# Fitting a minibinder to a basic, partly greasy helical surface

How does a small protein grip a surface that mixes oily side chains with lysines and arginines? Hydrophobic groups favor burial, while charged ones need water or a polar partner, so a binder has to accommodate both. This is the problem posed by a largely helical site on a 5-bromo-4-chloroindolyl phosphate hydrolysis protein from Bacillaceae.

Target sequence: MKEYRYIRKSLAEAKPKIKRMQKALLSVRRMLILKDMFELVKITRRIYSVTKSEPKRFYQANQFYFSHLDSAVHMIEKYALLSSQLKKNVEVEQVLKKTSRTIKELKILIDNDLHHILSNDIEQLDYELDVAKFSIKMNNESLKKGRINDERKQQNPPRK

The starting minibinder has 63 residues, with three helices and an acidic loop after the first.

Starting sequence: MSPDAEELIRLLEKFLDEMDDGDDDDDDDFDTDDPFFDLMSYVLKFVDSGDEEVVEAYREALA

Computed backbone of the complex, before any changes:
Amino acid sequence: MKEYRYIRKSLAEAKPKIKRMQKALLSVRRMLILKDMFELVKITRRIYSVTKSEPKRFYQANQFYFSHLDSAVHMIEKYALLSSQLKKNVEVEQVLKKTSRTIKELKILIDNDLHHILSNDIEQLDYELDVAKFSIKMNNESLKKGRINDERKQQNPPRK
Amino acid sequence: MSPDAEELIRLLEKFLDEMDDGDDDDDDDFDTDDPFFDLMSYVLKFVDSGDEEVVEAYREALA
């Protein structure tokens, strides 16, 4: 029960952080980085939605909620603030460039977070598929006991 | 104003209205009635196609 309280607190804190990123995108005037930021925000929303619907997945998202989301929020808001300034000098442009690279790296990192969360479903489905295949095989072998199976003629195809 | 730019302005206004009305409702998620996704997807469609009229309308609306 205390695990659900921690997870609910983490989700409740994450939702406004994602909304902050969405608001910050309205200040971004550079369209290529806007595309990367939008993709990043979409991944964070997907992680939130998946973990909210199935809180047990939170353990696969621990690094996202503990660290990566905060880094993404900080970098996007920093970029939006600096890119909205009327006066830009060489130092500001260099910081914008560095921040843009960091945002692209965070997109990859957080995409890996999502993949990690979803990998549990892949393993469970593979297991269920294996169980289903075994059940089909056992049923087919039960049916074969009523007749002779002559399917061995196709097991040695010609070599090319 | 072109119909594409008019749709952009409509989507922007819808998103701005939701930002002001977004309360902390635990049953609320991002998948129902998603003005943010609608707005960004629309803008980026024209960025990808190179239609500078809609992209410039977006920049002006945000200025």

All structures and outcomes here come from computer prediction, not from experiment. Each trial makes substitutions in the working design, the best binder so far, and is compared with it.

## T32D and F36W

The binder's loop residue Thr32 has no steady partner, while Phe36 in helix 2 rests against the target's Gln22, Leu25, Phe38 and Val41. What happens with an extra acid and a larger ring?

The modelled interface improves, and both substitutions enter the working design. Trp36 gives up Leu25 but reaches the target's Lys42 and Arg45, which Asp32 only grazes. The broad indole plausibly covers both the hydrophobic patch and the hydrocarbon stems of these basic residues, though Asp32 may contribute too.

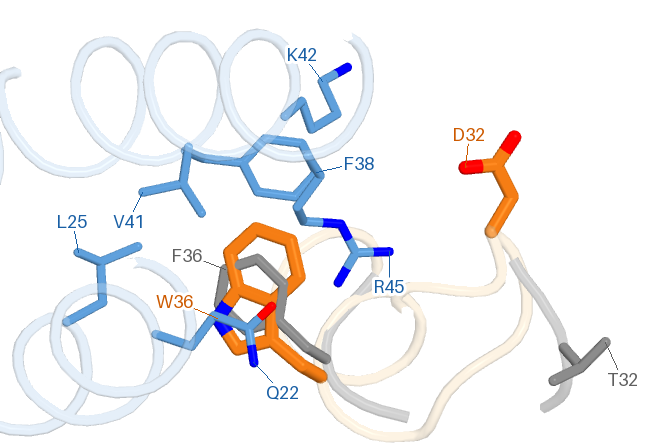
F36W and T32D near the target's Gln22, Phe38, Val41, Lys42 and Arg45, with old side chains gray, new ones orange and target residues blue. Only one of the repeated predictions is pictured each time, with dashes for its possible hydrogen bonds; the text follows the consensus of the predictions, so the two can differ.

## F30Y and L44E

The binder's Phe30 nestles among the target's Lys15, Ile18, Lys19, Arg45 and Tyr48, and Leu44 meets the target's Leu34, Lys35 and Phe38. How do more polar replacements fare?

The result is a large predicted loss. Tyr30 retains only Arg45 and Tyr48. Glu44 keeps Lys35, loses its hydrophobic partners and sits near the target's Glu39. Lost packing and charge repulsion are likely costs, but this trial cannot separate the substitutions.

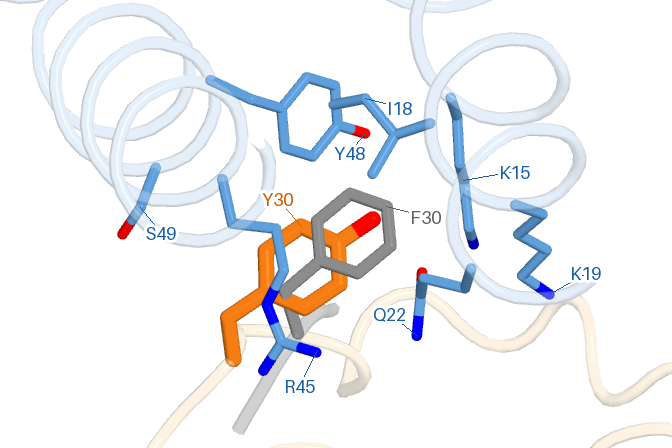
F30Y amid the target's Lys15, Ile18, Lys19, Arg45 and Tyr48.

## W36Q and L62Q

The binder's Trp36 covers the patch around the target's Phe38, and Leu62 touches the target's Leu26 and makes a backbone hydrogen bond with Arg29. What does glutamine offer at these positions?

This variant is predicted to bind more weakly. Gln36 hydrogen-bonds to the target's Gln22, and Gln62 to the backbone of Leu26 and Val28, but position 36 leaves Phe38, Val41, Lys42 and Arg45. The new bonds apparently do not repay the lost packing.

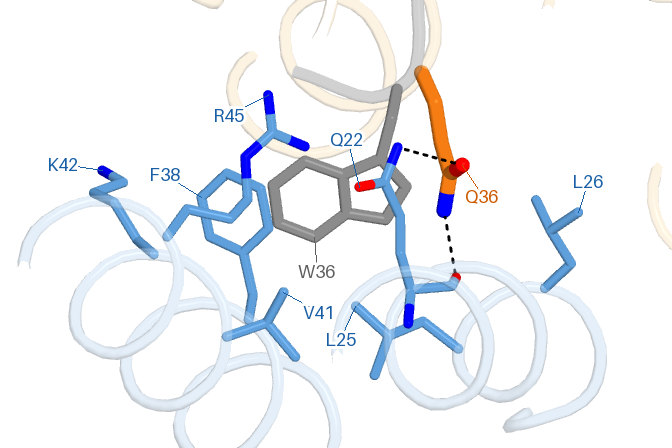
W36Q beside the target's Gln22, Leu26, Phe38 and Val41.

## F37N, R59H and L62T

The binder's Phe37 lies on the target's Phe38 and Lys42, Arg59 on Met31, and Leu62 on Leu26. What follows when all three shrink?

The new design outperforms the old in silico and becomes the working design. Asn37 barely reaches the target, while His59 contacts its Arg29 and Met31. Thr62 stays against Leu26 and adds hydrogen bonds to that residue's backbone and to Arg29. The binder's Tyr58 also shifts from Met31 to Leu26, bonding to the Leu25 backbone. A better-seated helix 3 could explain the gain, although no single substitution can claim it.

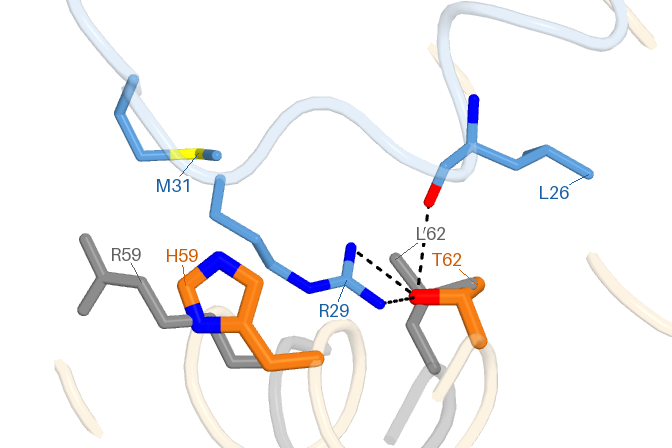
L62T and R59H beside the target's Leu26, Arg29 and Met31.

## L44A and V47F

The binder's Leu44 contacts the target's Leu34, Lys35 and Phe38, and Val47 touches Met31. Can bulk be moved one turn along the helix?

The modelled interface deteriorates sharply. Phe47 reaches Met31, Leu34 and Lys35, but Ala44 keeps only Phe38, and the binder's Met40 and His59 lose Leu25 and Met31, respectively. Alanine may leave a hollow, or the ring may crowd its neighbors.

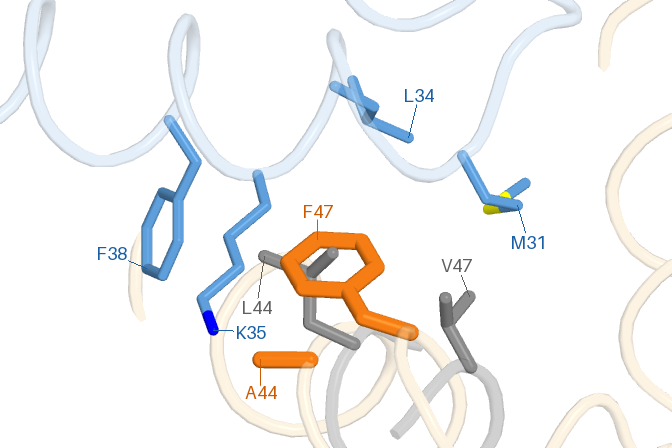
V47F and L44A facing the target's Met31, Leu34, Lys35 and Phe38.

## W36E, N37H and H59N

The binder's Trp36 reaches the target's Lys42 and Arg45, Asn37 skims them, and His59 rests on Arg29 and Met31. How does an acid near those basic residues fare, alongside two polar exchanges?

The variant scores far below the working design. No reliable pose emerges, so its contacts cannot be read. Replacing a large ring with a charge over hydrophobic surface is a plausible cause, but an unproven one.

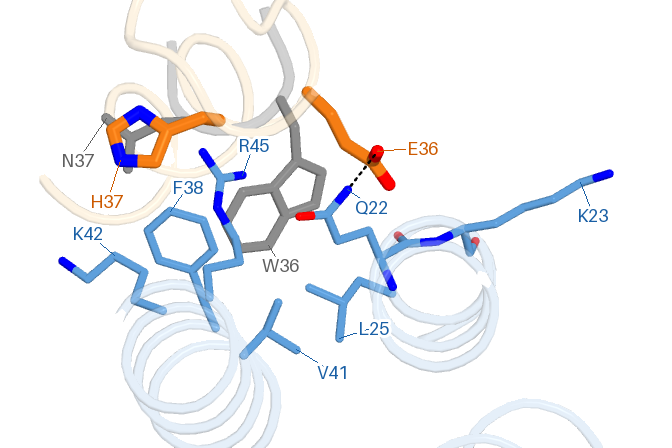
W36E and N37H with the target's Gln22, Phe38, Lys42 and Arg45.

## D24P and V43A

The binder's Asp24 brushes the target's Lys15, and Val43 has no lasting partner. Do such peripheral positions matter?

Here the answer is a predicted loss. Neither new residue holds a target contact, yet the binder's Tyr58 loses Leu25 and Leu26. Direct contacts do not explain this; proline may restrict the loop, or alanine may loosen the binder's own packing.

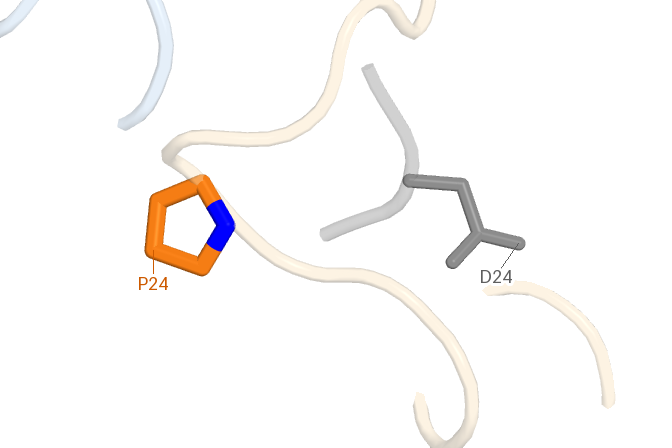
D24P, with the old binder overlaid on the new pose and no target residue near enough to draw.

## D31E and S41A

The binder's Asp31 makes a backbone hydrogen bond with the target's Arg45, and Ser41 grazes Phe38. What comes of lengthening the acid and removing the hydroxyl?

The prediction is essentially unchanged, so neither is kept. Both contacts persist, as might be expected when one uses the backbone and the other is marginal.

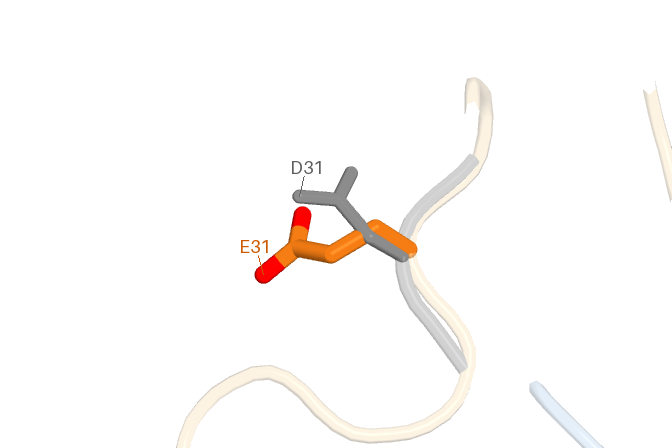
D31E, with no target residue close enough to show.

## M40I, S41A and S49K

In the binder, Met40 touches the target's Leu25 and Phe38, Ser41 skims Phe38, and Ser49 has no steady partner. How do a branched chain, a methyl group and a positive charge perform?

They score about level with the working design, which stands. Ile40 loses Leu25 but keeps Phe38, Ala41 settles against Phe38, and Lys49 stays free. The small packing changes may offset each other.

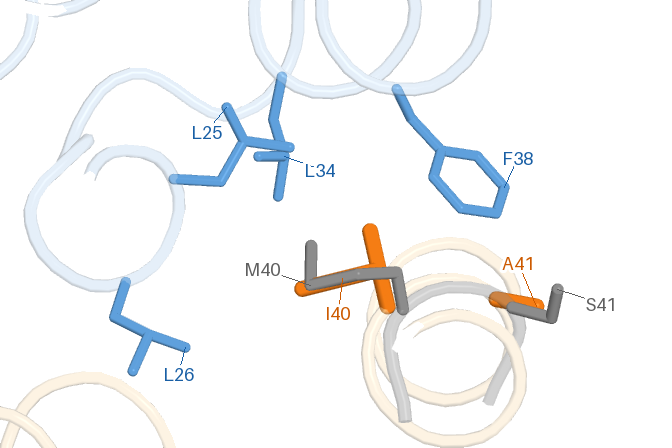
M40I and S41A near the target's Leu25, Leu26, Leu34 and Phe38.

## D31E and E52P

The binder's Asp31 has its backbone bond with the target's Arg45, while Glu52, early in helix 3, makes no regular contact. What does proline there do alongside the longer acid?

The modelled interface holds steady, and neither substitution is adopted. Glu31 preserves the bond and Pro52 stays off the target. Proline is often tolerated near the start of a helix, which may apply here.

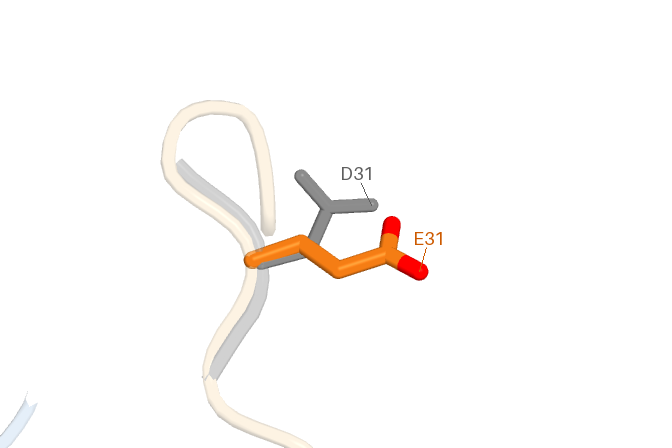
D31E, again without a target residue in drawing range.

## L12M and Y58K

The binder's Leu12 just reaches the target's Leu26, while Tyr58 lies against it and hydrogen-bonds to the Leu25 backbone. What happens with two flexible chains?

The design is predicted to bind much more weakly, and its pose shifts. Met12 packs against Leu26 and helix 1 gains contacts, but Lys58 finds no steady partner and the binder's His59 loses Arg29 and Met31. This suggests that the tyrosine helps seat helix 3, although Met12 could also drive the shift.

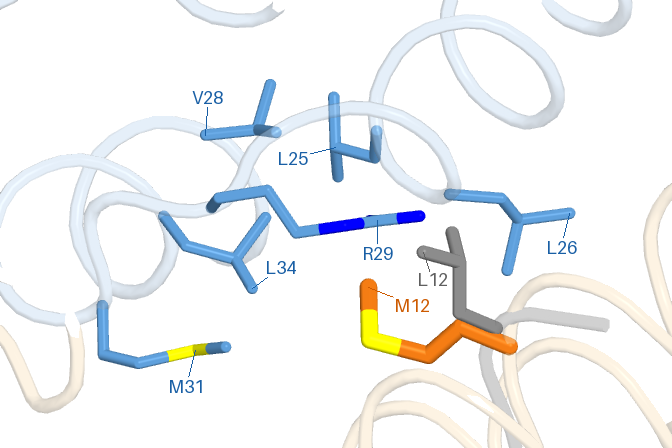
L12M near the target's Leu25, Leu26, Arg29 and Met31, with the old binder overlaid on the new pose.

## D4A and D29V

The binder's Asp4 has no stable contact, whereas Asp29 forms salt bridges with the target's Lys15 and Lys52. What is the effect of removing both charges?

There is no clear predicted change, and the working design remains. Ala4 stays unengaged, and Val29 leans on the target's Ser49 and Lys52. The new packing may compensate, or the bridges may be worth little in competition with water.

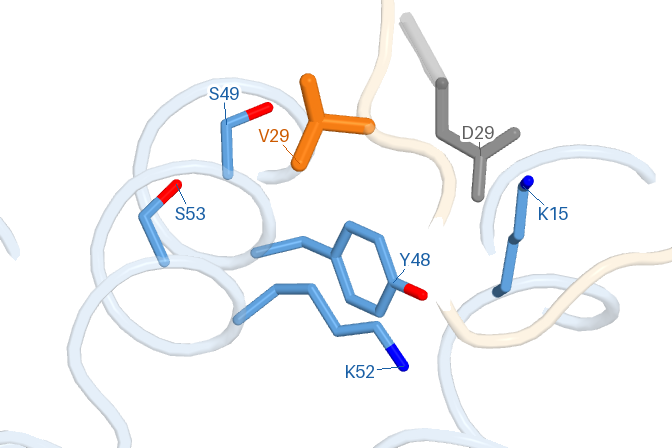
D29V near the target's Lys15, Ser49 and Lys52.

## D34S, S41A and H59K

The binder's Asp34 pairs with the target's Arg45, Ser41 brushes Phe38, and His59 meets Arg29 and Met31. How does a more positive binder fare?

It performs about equally in silico and is not carried forward. Ser34 hydrogen-bonds to Arg45, Ala41 still brushes Phe38, and Lys59 keeps Met31 alone. A neutral hydrogen bond seems able to stand in for this salt bridge.

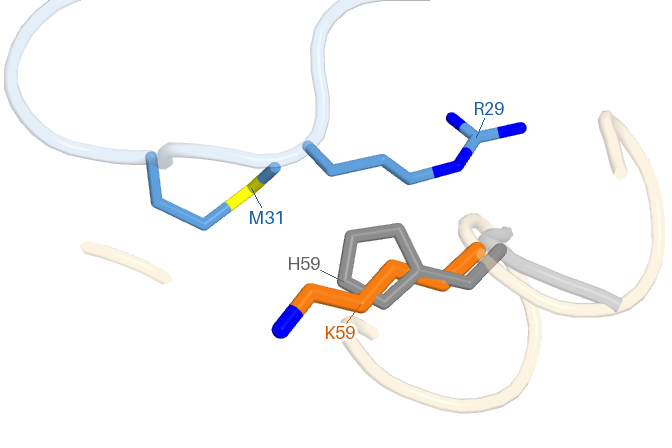
H59K beside the target's Arg29 and Met31.

## D34E and W36T

The binder's Asp34 bridges to the target's Arg45, and Trp36 spans from Gln22 across Phe38 to Arg45. What about a longer acid and a small branched residue?

The pair brings a steep predicted loss. Glu34 has no steady contact, Thr36 touches only Gln22, and the binder's Asp48 loses its bridge to Lys35. Since the preceding trial tolerates losing the charge at 34, the missing ring is the likelier cause.

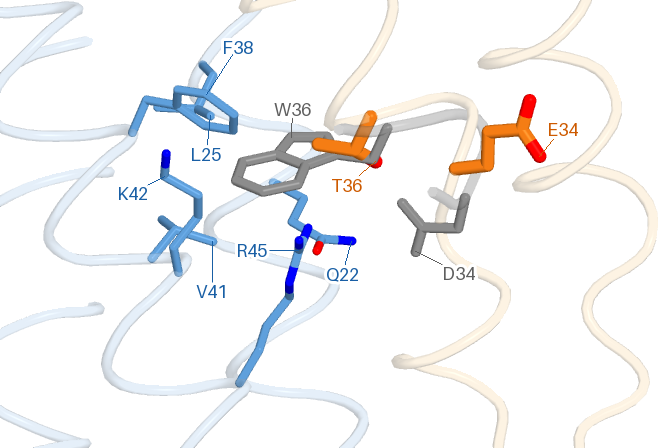
W36T and D34E near the target's Gln22, Phe38, Val41 and Arg45.

## F30Y and D48E

The binder's Phe30 sits among the target's Lys15, Ile18, Lys19, Arg45 and Tyr48, and Asp48 pairs with Lys35. What do an added hydroxyl and a longer acid change?

The variant scores about the same, so the working design stays. Tyr30 again keeps only Arg45 and Tyr48, and Glu48 maintains the bridge. Tyrosine appears tolerable, which points to L44E as the main cost in their earlier pairing.

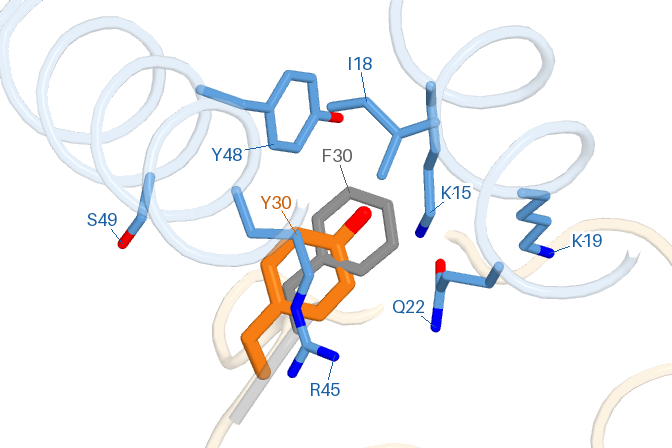
F30Y with the target's Lys15, Ile18, Lys19, Arg45 and Tyr48.

## M19D, W36I and H59W

The binder's Met19 touches the target's Lys23, Trp36 covers the Phe38 patch, and His59 contacts Arg29 and Met31. What if an acid is added and the tryptophan changes places?

The design underperforms heavily in silico. Asp19 bridges to Lys23, and Trp59 keeps both partners while adding a backbone bond with Arg29. Ile36, however, reaches only Gln22, and the binder's Asp48 and Tyr58 lose Lys35 and Leu26, respectively. Hydrophobicity without breadth is probably insufficient at 36.

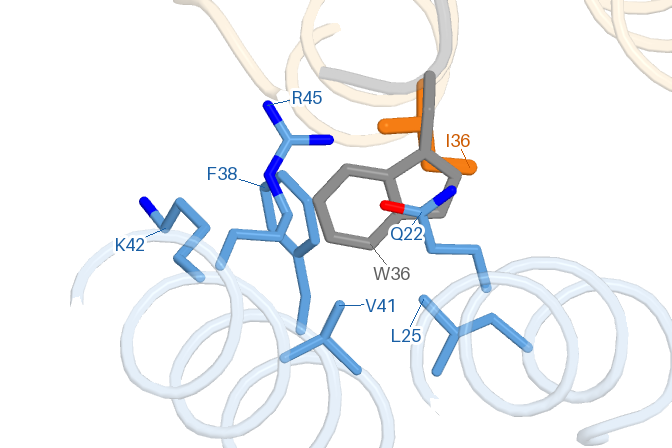
W36I facing the target's Gln22, Phe38, Val41, Lys42 and Arg45.

## F30Y, V47L and D48N

The binder's Phe30 lies between the target's Ile18, Tyr48 and nearby basic residues, Val47 touches Met31, and Asp48 bridges to Lys35. How do tyrosine, a larger aliphatic chain and an amide combine?

The variant scores below the working design. Tyr30 retains only Arg45. Leu47 and Asn48 both contact Met31, but the Lys35 bridge disappears and the binder's Val55 loses Met31. The missing charge or crowding at Met31 could be responsible.

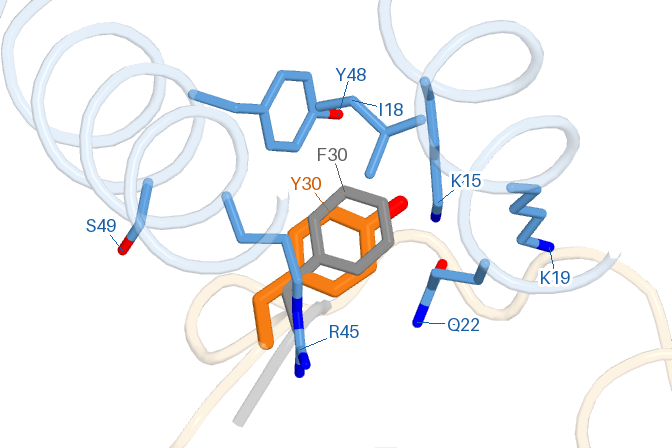
F30Y near the target's Ile18, Lys19, Arg45 and Tyr48.

## What this target wants

The best design carries T32D, F36W, F37N, R59H and L62T, and it scores far above the start, with a confidently predicted interface.

Final sequence: MSPDAEELIRLLEKFLDEMDDGDDDDDDDFDDDDPWNDLMSYVLKFVDSGDEEVVEAYHEATA

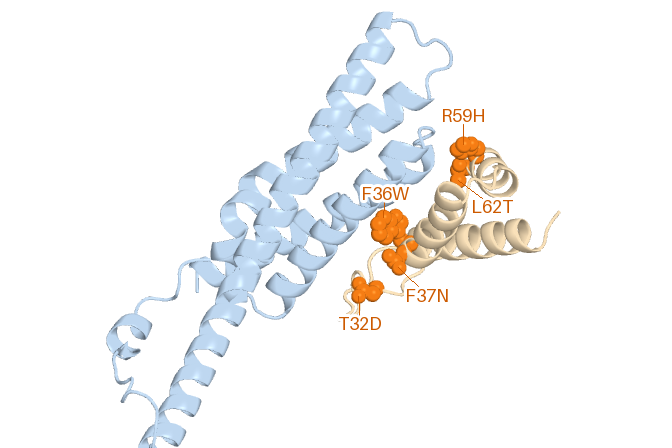
The final complex, with the target pale blue, the binder pale orange and side chains that differ from the start as orange spheres.

Because substitutions come in groups, each positional preference is an inference. The predictions favor a broad aromatic at binder position 36, with tryptophan spanning the target's Gln22, Phe38, Val41, Lys42 and Arg45. They also favor leucine at 44 against Leu34 and Phe38, and a compact valine at 47 against Met31.

In helix 3, the favored combination is Tyr58, His59 and Thr62, which mixes packing with hydrogen bonds along the target's Leu25, Leu26, Arg29 and Met31, though lysine also passes at 59. In the loop, phenylalanine or tyrosine at 30 suits the target's Arg45 and Tyr48. An acid at binder position 48 facing Lys35 seems worth keeping, whereas the loop's salt bridges from 29 and 34 appear individually replaceable.

The predictions argue against small, aliphatic or charged replacements at 36, an acid or alanine at 44, extra bulk at 47, lysine at 58, and pairing Pro24 with Ala43. Although this surface is rich in positive charge, they favor covering its hydrophobic patches first and arranging polar partners around them.